Engineer: The target is the arsenate reductase ArsC from Gammaproteobacteria: MKILFVCAGNHCSSILSEAITNFADDPRLQAASVASQDRCEVHPLSLQFLQQAGIPTGNLKSQSWDELTNFHPDVVMAVNQSVDENSYPHWLDNSIKLRWNLDDPSSKQGSALQIKVAFLACLNDILCRTHEILDLDLENLTPDALKHAFMELGAEV

The starting design is an 86-residue minibinder: SVEELLEINEENQDEFMELLAEIAGQGVDLNNDEDFENMTPMQRMTVKLFKMRIDAFKEAAEAEGIDEDAMEEILEMMERLIGLLQ

Predicted structure:
Amino acid sequence: MKILFVCAGNHCSSILSEAITNFADDPRLQAASVASQDRCEVHPLSLQFLQQAGIPTGNLKSQSWDELTNFHPDVVMAVNQSVDENSYPHWLDNSIKLRWNLDDPSSKQGSALQIKVAFLACLNDILCRTHEILDLDLENLTPDALKHAFMELGAEV
Amino acid sequence: SVEELLEINEENQDEFMELLAEIAGQGVDLNNDEDFENMTPMQRMTVKLFKMRIDAFKEAAEAEGIDEDAMEEILEMMERLIGLLQ
Repeated sequence: MKILFVCAGNHCSSILSEAITNFADDPRLQAASVASQDRCEVHPLSLQFLQQAGIPTGNLKSQSWDELTNFHPDVVMAVNQSVDENSYPHWLDNSIKLRWNLDDPSSKQGSALQIKVAFLACLNDILCRTHEILDLDLENLTPDALKHAFMELGAEV
Repeated sequence: SVEELLEINEENQDEFMELLAEIAGQGVDLNNDEDFENMTPMQRMTVKLFKMRIDAFKEAAEAEGIDEDAMEEILEMMERLIGLLQ
């Protein structure tokens, strides 16, 4: 099963989601991420905290829609509320569209420690969600059953 | 602050502790480097994130000047949870 994580700049929440999901190293689940708006540089703290968690970061980059036309996701997961689903290209028309409303740690203002706490909370949230997905019978679910299962785990339409 | 750390972790604490308990049920020592290298990627991420949360808690306590004895009691409770997972 393939998940495409979407956020506006593909610099934080969607990068974190891709990195954690793929690091689980389960052949039933593969992830990529994309910017719904213009690409940008991956947030330095996204890379720093992933590295501290022991997750490789060398292949993480902000990507445009055109770079992912061969990925063929089963699920398109918007990872925050800023994502406009009307911006999705037509080659995604048959993909399941869902939403994780993650708190975006890159928008957190405050001390360095407050920002660190926001990143750790986001990483922990993604880890728990990934674990729940991997407990599903991913190879035997129909598209409708898969959508329902994700919604039971807290994804939104 | 320490209070902010405790509040932020409350919603996910039970689910996260269940992940740690699964690791401990497999007989893995969270403080042994060889056992850590033998963990699955999910287990390693879980342990690393837990340790990063403990480190953030220590940073917050130091910044607020929390008493060393009180801080040691809290850290010992967290370490006993890890030890129960051994």

How does it sit?

Analyst: Every structure and binding outcome here is a prediction from modeled complexes, with nothing measured. The binder's second helix lays Met42, Met45, Leu49 and Met52 along a largely helical, hydrophobic target surface that includes Phe23, Phe49, Leu120 and Leu127. Binder Arg53 hydrogen-bonds to target Asn124, and binder Glu59 forms a salt bridge with target Lys116. The first helix lies alongside, reaching from target Val117 to His131.

Engineer: What happens in the opening round, with Glu4Gln, Leu5Ile and Glu15Leu in the first helix?

Analyst: Computed binding is about unchanged, so the start remains the current lead. Leu15 keeps target Cys128 and removes a like-charge pairing with target Glu132, but Ile5 loses target Val117. Position 4 only grazes target Gln114 either way. The effects may cancel, or all be small.

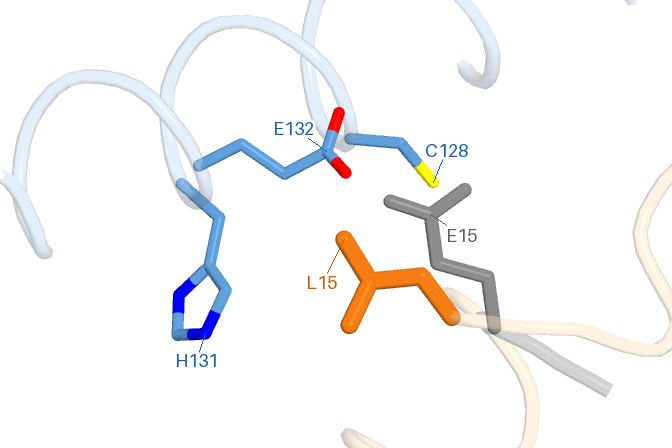
Glu15Leu beside target Cys128, His131 and Glu132, with the old side chain gray, the new one orange and target residues blue. Only one of the repeated predictions is pictured each time, with dashes for its possible hydrogen bonds; the description keeps to bonds found in a majority of the models.

Engineer: And Leu5Phe alone?

Analyst: It ranks level with the lead. The ring doesn't hold leucine's contact with target Val117, which suggests that contact matters little.

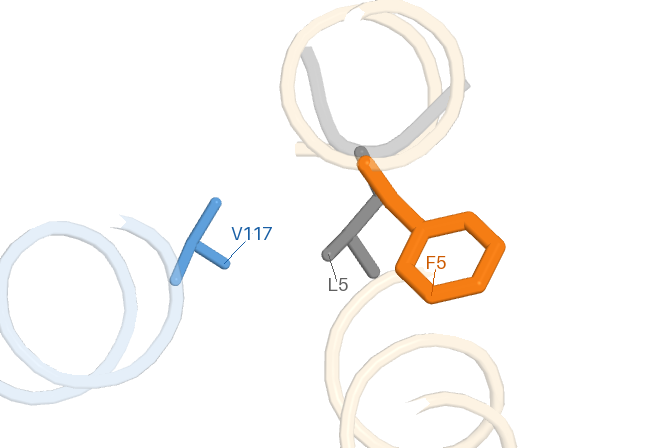
Leu5Phe with target Val117.

Engineer: What about Met42Ala, in the second helix?

Analyst: That is predicted to bind worse. Methionine spans target Ala24, Leu127, His131 and Leu134, whereas alanine reaches only Ala24. Binder Pro41 and Met45 also lose Ala24, so shortening this side chain seems to loosen its neighbors.

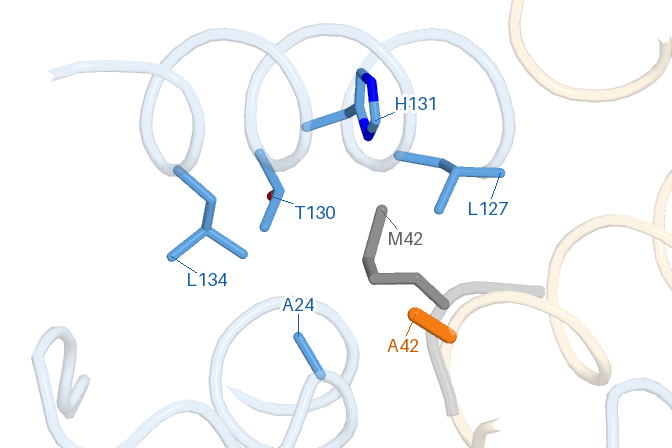
Met42Ala among target Ala24, Leu127, His131 and Leu134.

Engineer: Further along that helix, Leu49Ile?

Analyst: The prediction hardly moves. Both isomers rest against target Leu123 and Leu127, so this hydrophobic spot apparently accepts either branching pattern.

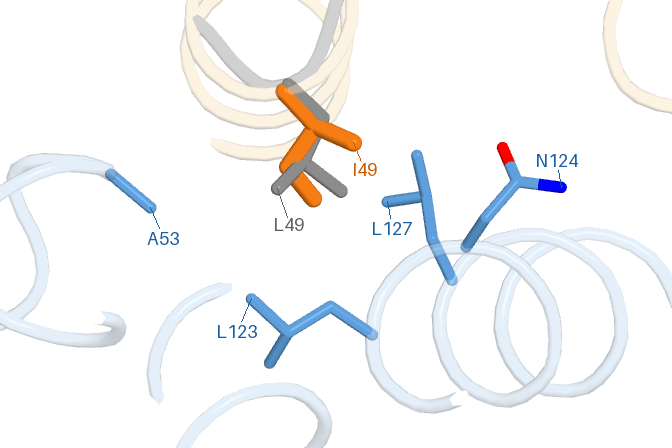
Leu49Ile near target Leu123, Asn124 and Leu127.

Engineer: How do Met42Arg and Glu59Gln fare together?

Analyst: They come out even with the lead. Arg42 gives up target Ala24 and Leu127 but keeps Leu134 and hydrogen-bonds to His131, its length perhaps standing in for methionine's. Gln59 still touches target Leu113 but loses the Lys116 salt bridge. The binder also repositions, so the separate effects are unclear.

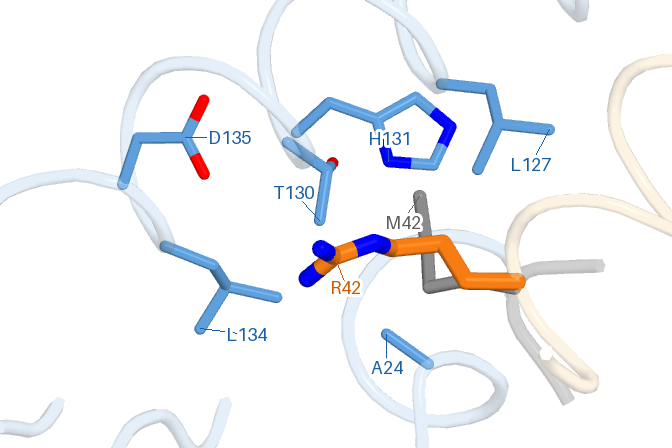
Met42Arg with target Leu127, His131, Leu134 and Asp135.

Engineer: What does Lys48Arg do in the second helix?

Analyst: Expected affinity stays much the same. Arginine preserves the charge and the contact with target Ala53, and extends to Gly54 without evident benefit.

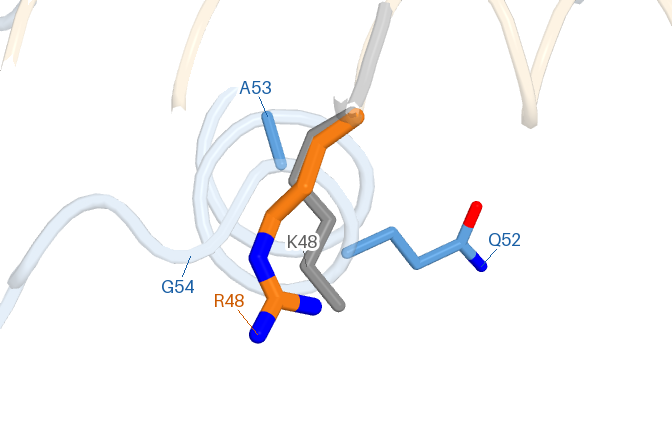
Lys48Arg beside target Gln52, Ala53 and Gly54.

Engineer: And Met42Ser?

Analyst: Computed binding goes down. Small, polar serine only brushes target Leu127, and binder Pro41 and Met45 again lose target Ala24. As with alanine, the likely problem is too little side chain to cover the patch.

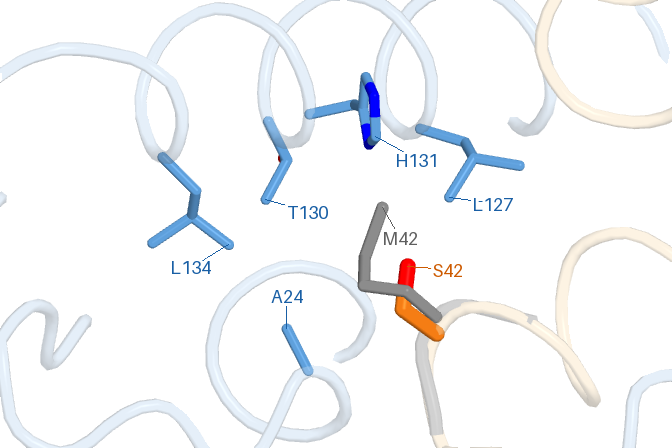
Met42Ser among target Ala24, Leu127, His131 and Leu134.

Engineer: What comes of Arg53Phe, also in the second helix?

Analyst: It ranks about the same, leaving the start as the lead. Phenylalanine keeps target Leu120 and leans on Asn124 instead of hydrogen-bonding to it. That bond appears replaceable.

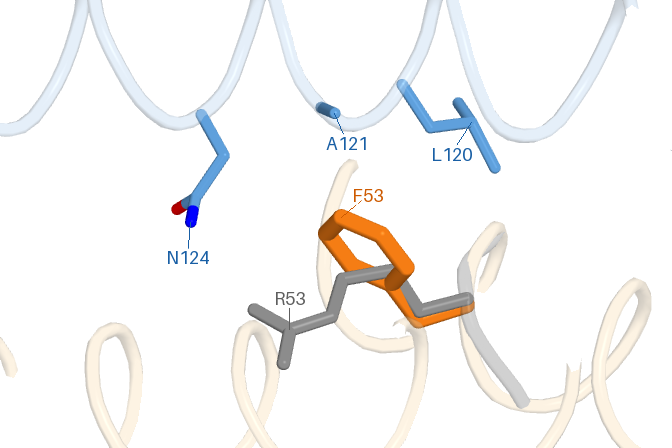
Arg53Phe with target Leu120, Ala121 and Asn124.

Engineer: This round combines Phe16Tyr in the first helix with Pro41Ala and Leu49Glu in the second. The result?

Analyst: It is predicted to bind far worse, and yields no reliable placement from which to read new contacts. In the lead, Phe16 meets target Asn124 and Leu127, Pro41 meets Phe23 and Ala24, and Leu49 meets Leu123 and Leu127. Putting a carboxylate against leucines is a plausible cause, but the substitutions can't be separated.

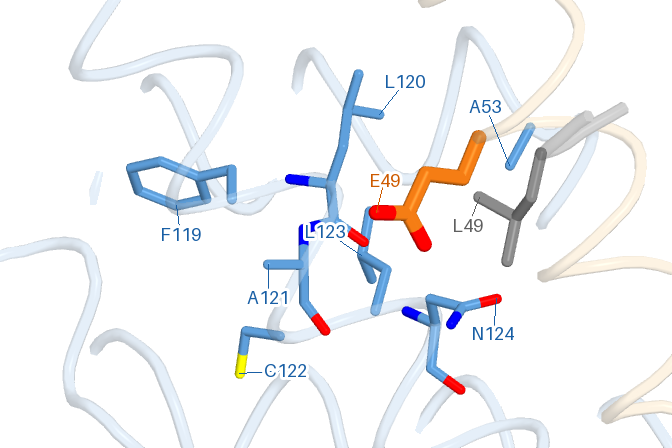
Leu49Glu laid onto the earlier design's pose, near target Leu120, Leu123 and Asn124.

Engineer: What about Arg53Leu?

Analyst: It comes out ahead in the prediction and becomes the current lead. Leucine keeps target Leu120 and drops the Asn124 hydrogen bond. The binder settles differently: its Glu15 and Phe16 leave target Cys128 and Asn124, while its Leu49 gains Asn124 and Glu73, in the third helix, gains Val117. Since phenylalanine brought no gain, leucine's compact shape may matter as well as its hydrophobicity.

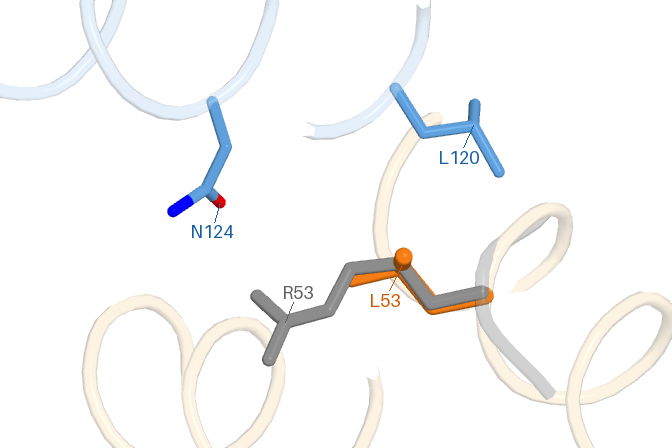
Arg53Leu with target Leu120 and Asn124.

Engineer: From that lead, how do Met52Phe and Leu53Tyr do?

Analyst: Computed binding falls sharply, and both are discarded. Phe52 keeps target Phe49 and Leu120 but trades Gln52 and Ala53 for Lys116, while Tyr53 stays on Leu120. The binder moves, undoing the contacts its Leu49 and Glu73 had gained. Adjacent rings may be too bulky here, though neither is isolated.

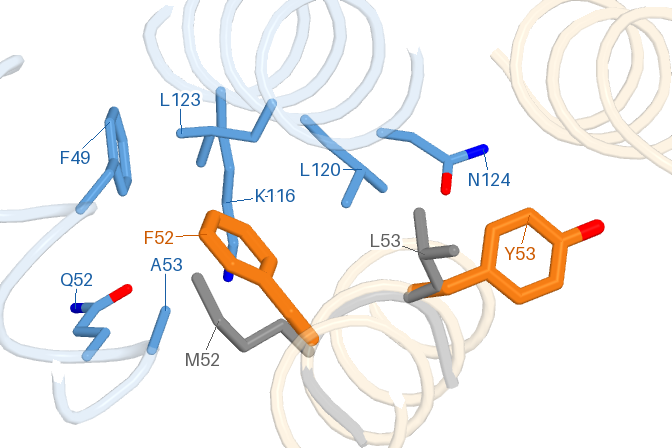
Met52Phe and Leu53Tyr among target Phe49, Gln52, Ala53, Lys116 and Leu120.

Engineer: And Met45Lys with Leu49Glu, both in the second helix?

Analyst: The pair ranks far worse. Lys45 retains target Phe23 and Ile55 but loses methionine's contacts with Ile20 and Leu127. Glu49 stays against target Leu123 and Asn124, adding a hydrogen bond to the latter's backbone. That probably can't repay the cost of stripping water from charges on a hydrophobic surface.

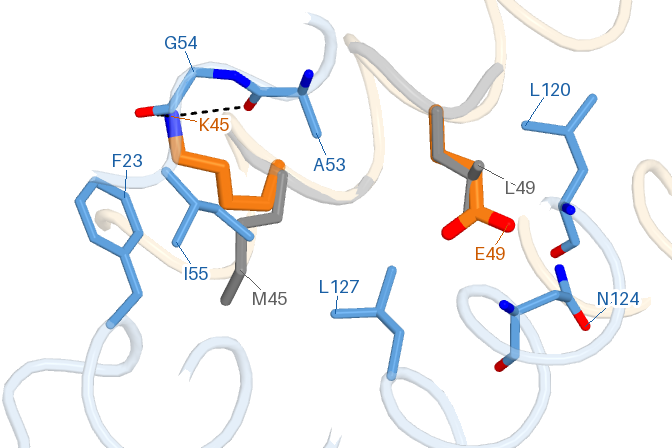
Met45Lys and Leu49Glu near target Phe23, Ile55, Asn124 and Leu127.

Engineer: What of Asp67Gln in a loop, with Glu73Asp and Leu81Phe in the third helix?

Analyst: Together they are expected to reduce affinity. Position 67 remains marginal near target Gln114. The shorter Asp73 scarcely reaches target Val117, which glutamate rested against, while Phe81 keeps target Asn124 and adds Leu127. Lost reach or crowding by the ring could be responsible.

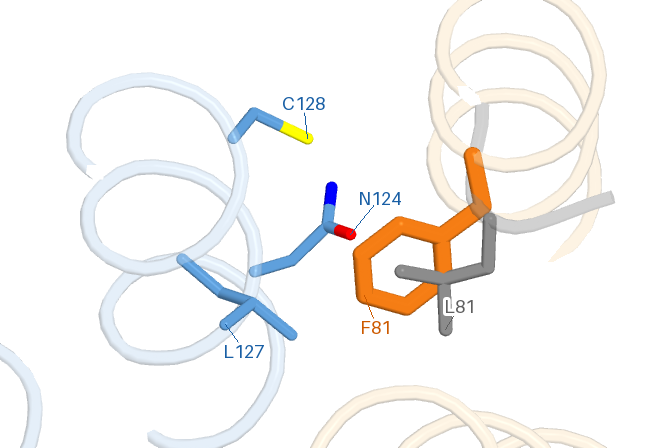
Leu81Phe with target Asn124, Leu127 and Cys128.

Engineer: How about Lys48Arg with the third-helix substitutions Ile74Ala and Arg80Asn?

Analyst: That variant falls far behind in the prediction. Arg48 again adds target Gly54 to Ala53. Ala74 loses target Val117, Asn80 loses both the salt bridge to target Asp125 and the contact with Cys128, and the binder shifts. Lys48Arg alone was neutral in the earlier lead, so the third-helix losses are the likelier cause.

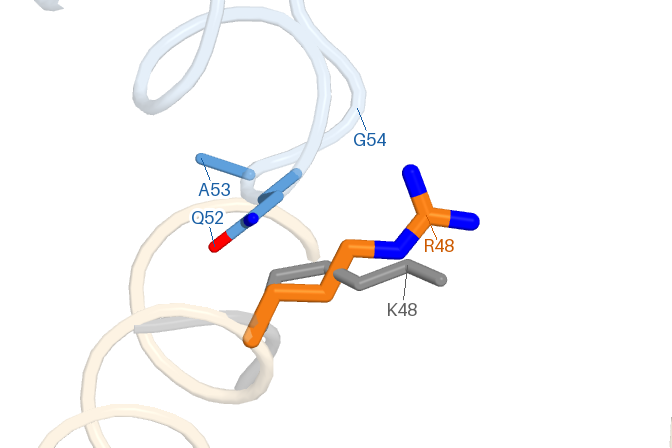
Lys48Arg near target Gln52, Ala53 and Gly54.

Engineer: What happens with Ile8Phe in the first helix and Met42Leu in the second?

Analyst: Computed binding goes up, making this the current lead. Position 8 has no lasting target contact before or after. Leu42 holds target Ala24, Leu127 and His131 while releasing Thr130 and Leu134. Less flexible than methionine, it may cost less to fix in place, but neither substitution can take sole credit.

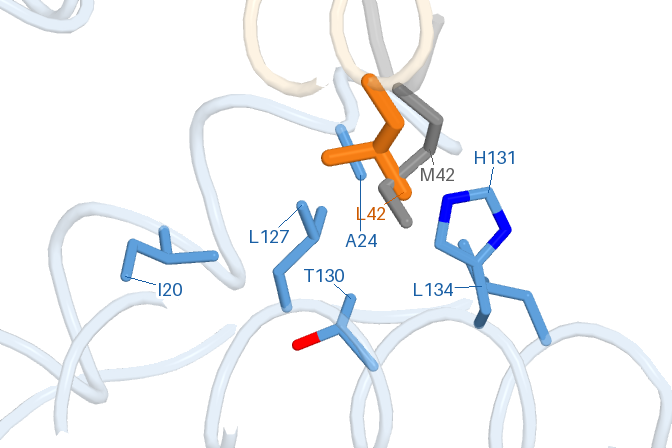
Met42Leu among target Ala24, Leu127, Thr130, His131 and Leu134.

Engineer: And Asn12Gln in the first helix, Ile54Lys in the second and Ala63Lys in a loop?

Analyst: The combination is predicted to bind better and takes over as the lead. None of these positions consistently touches the target in either form, so the contacts don't explain the gain.

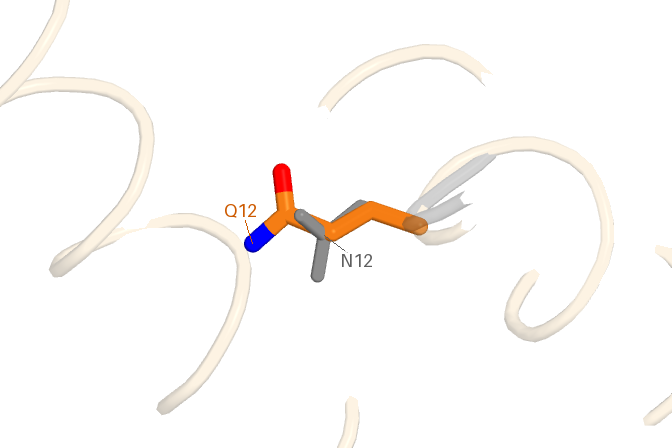
Asn12Gln, with no target residue close enough to be drawn.

Engineer: Which design is best overall?

Analyst: That last one, which ranks far better than the start and has a confidently predicted interface. It carries Ile8Phe, Asn12Gln, Met42Leu, Arg53Leu, Ile54Lys and Ala63Lys: SVEELLEFNEEQQDEFMELLAEIAGQGVDLNNDEDFENMTPLQRMTVKLFKMLKDAFKEAAEKEGIDEDAMEEILEMMERLIGLLQ

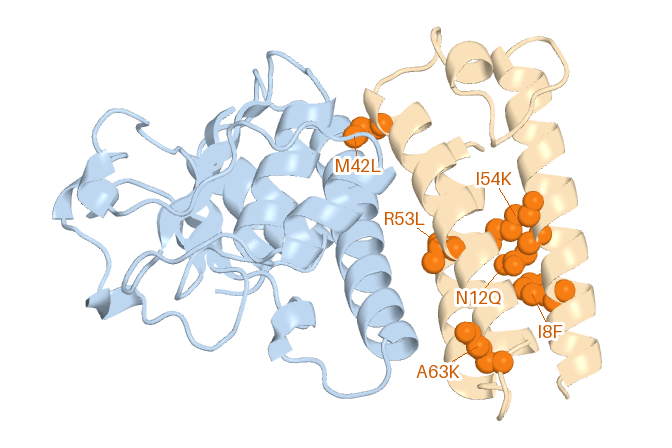
The whole final complex, with the target pale blue, the binder pale orange and side chains that differ from the start as orange spheres.

Engineer: So what does this target want from a binder?

Analyst: The predictions favor a hydrophobic stripe on the binder's second helix: Leu42 against target Leu127 and His131, Met45 against Ile20 and Phe23, leucine or isoleucine at 49 against Leu123, Met52 against Phe49, and Leu53 against Leu120. Leucine at 53 is the only gain traced to a single substitution.

The third helix supports that stripe, with Glu73 and Ile74 on target Val117, Met77 and Leu81 on Asn124, and Leu84 on Leu127. Binder Arg80 and Glu59 pair with target Asp125 and Lys116, although the latter bridge may be dispensable.

The predictions disfavor small side chains at binder position 42. From combined substitutions, and so less certainly, they also argue against charges at 45 and 49, paired aromatic rings at 52 and 53, and shortening the side chains at 73, 74 and 80.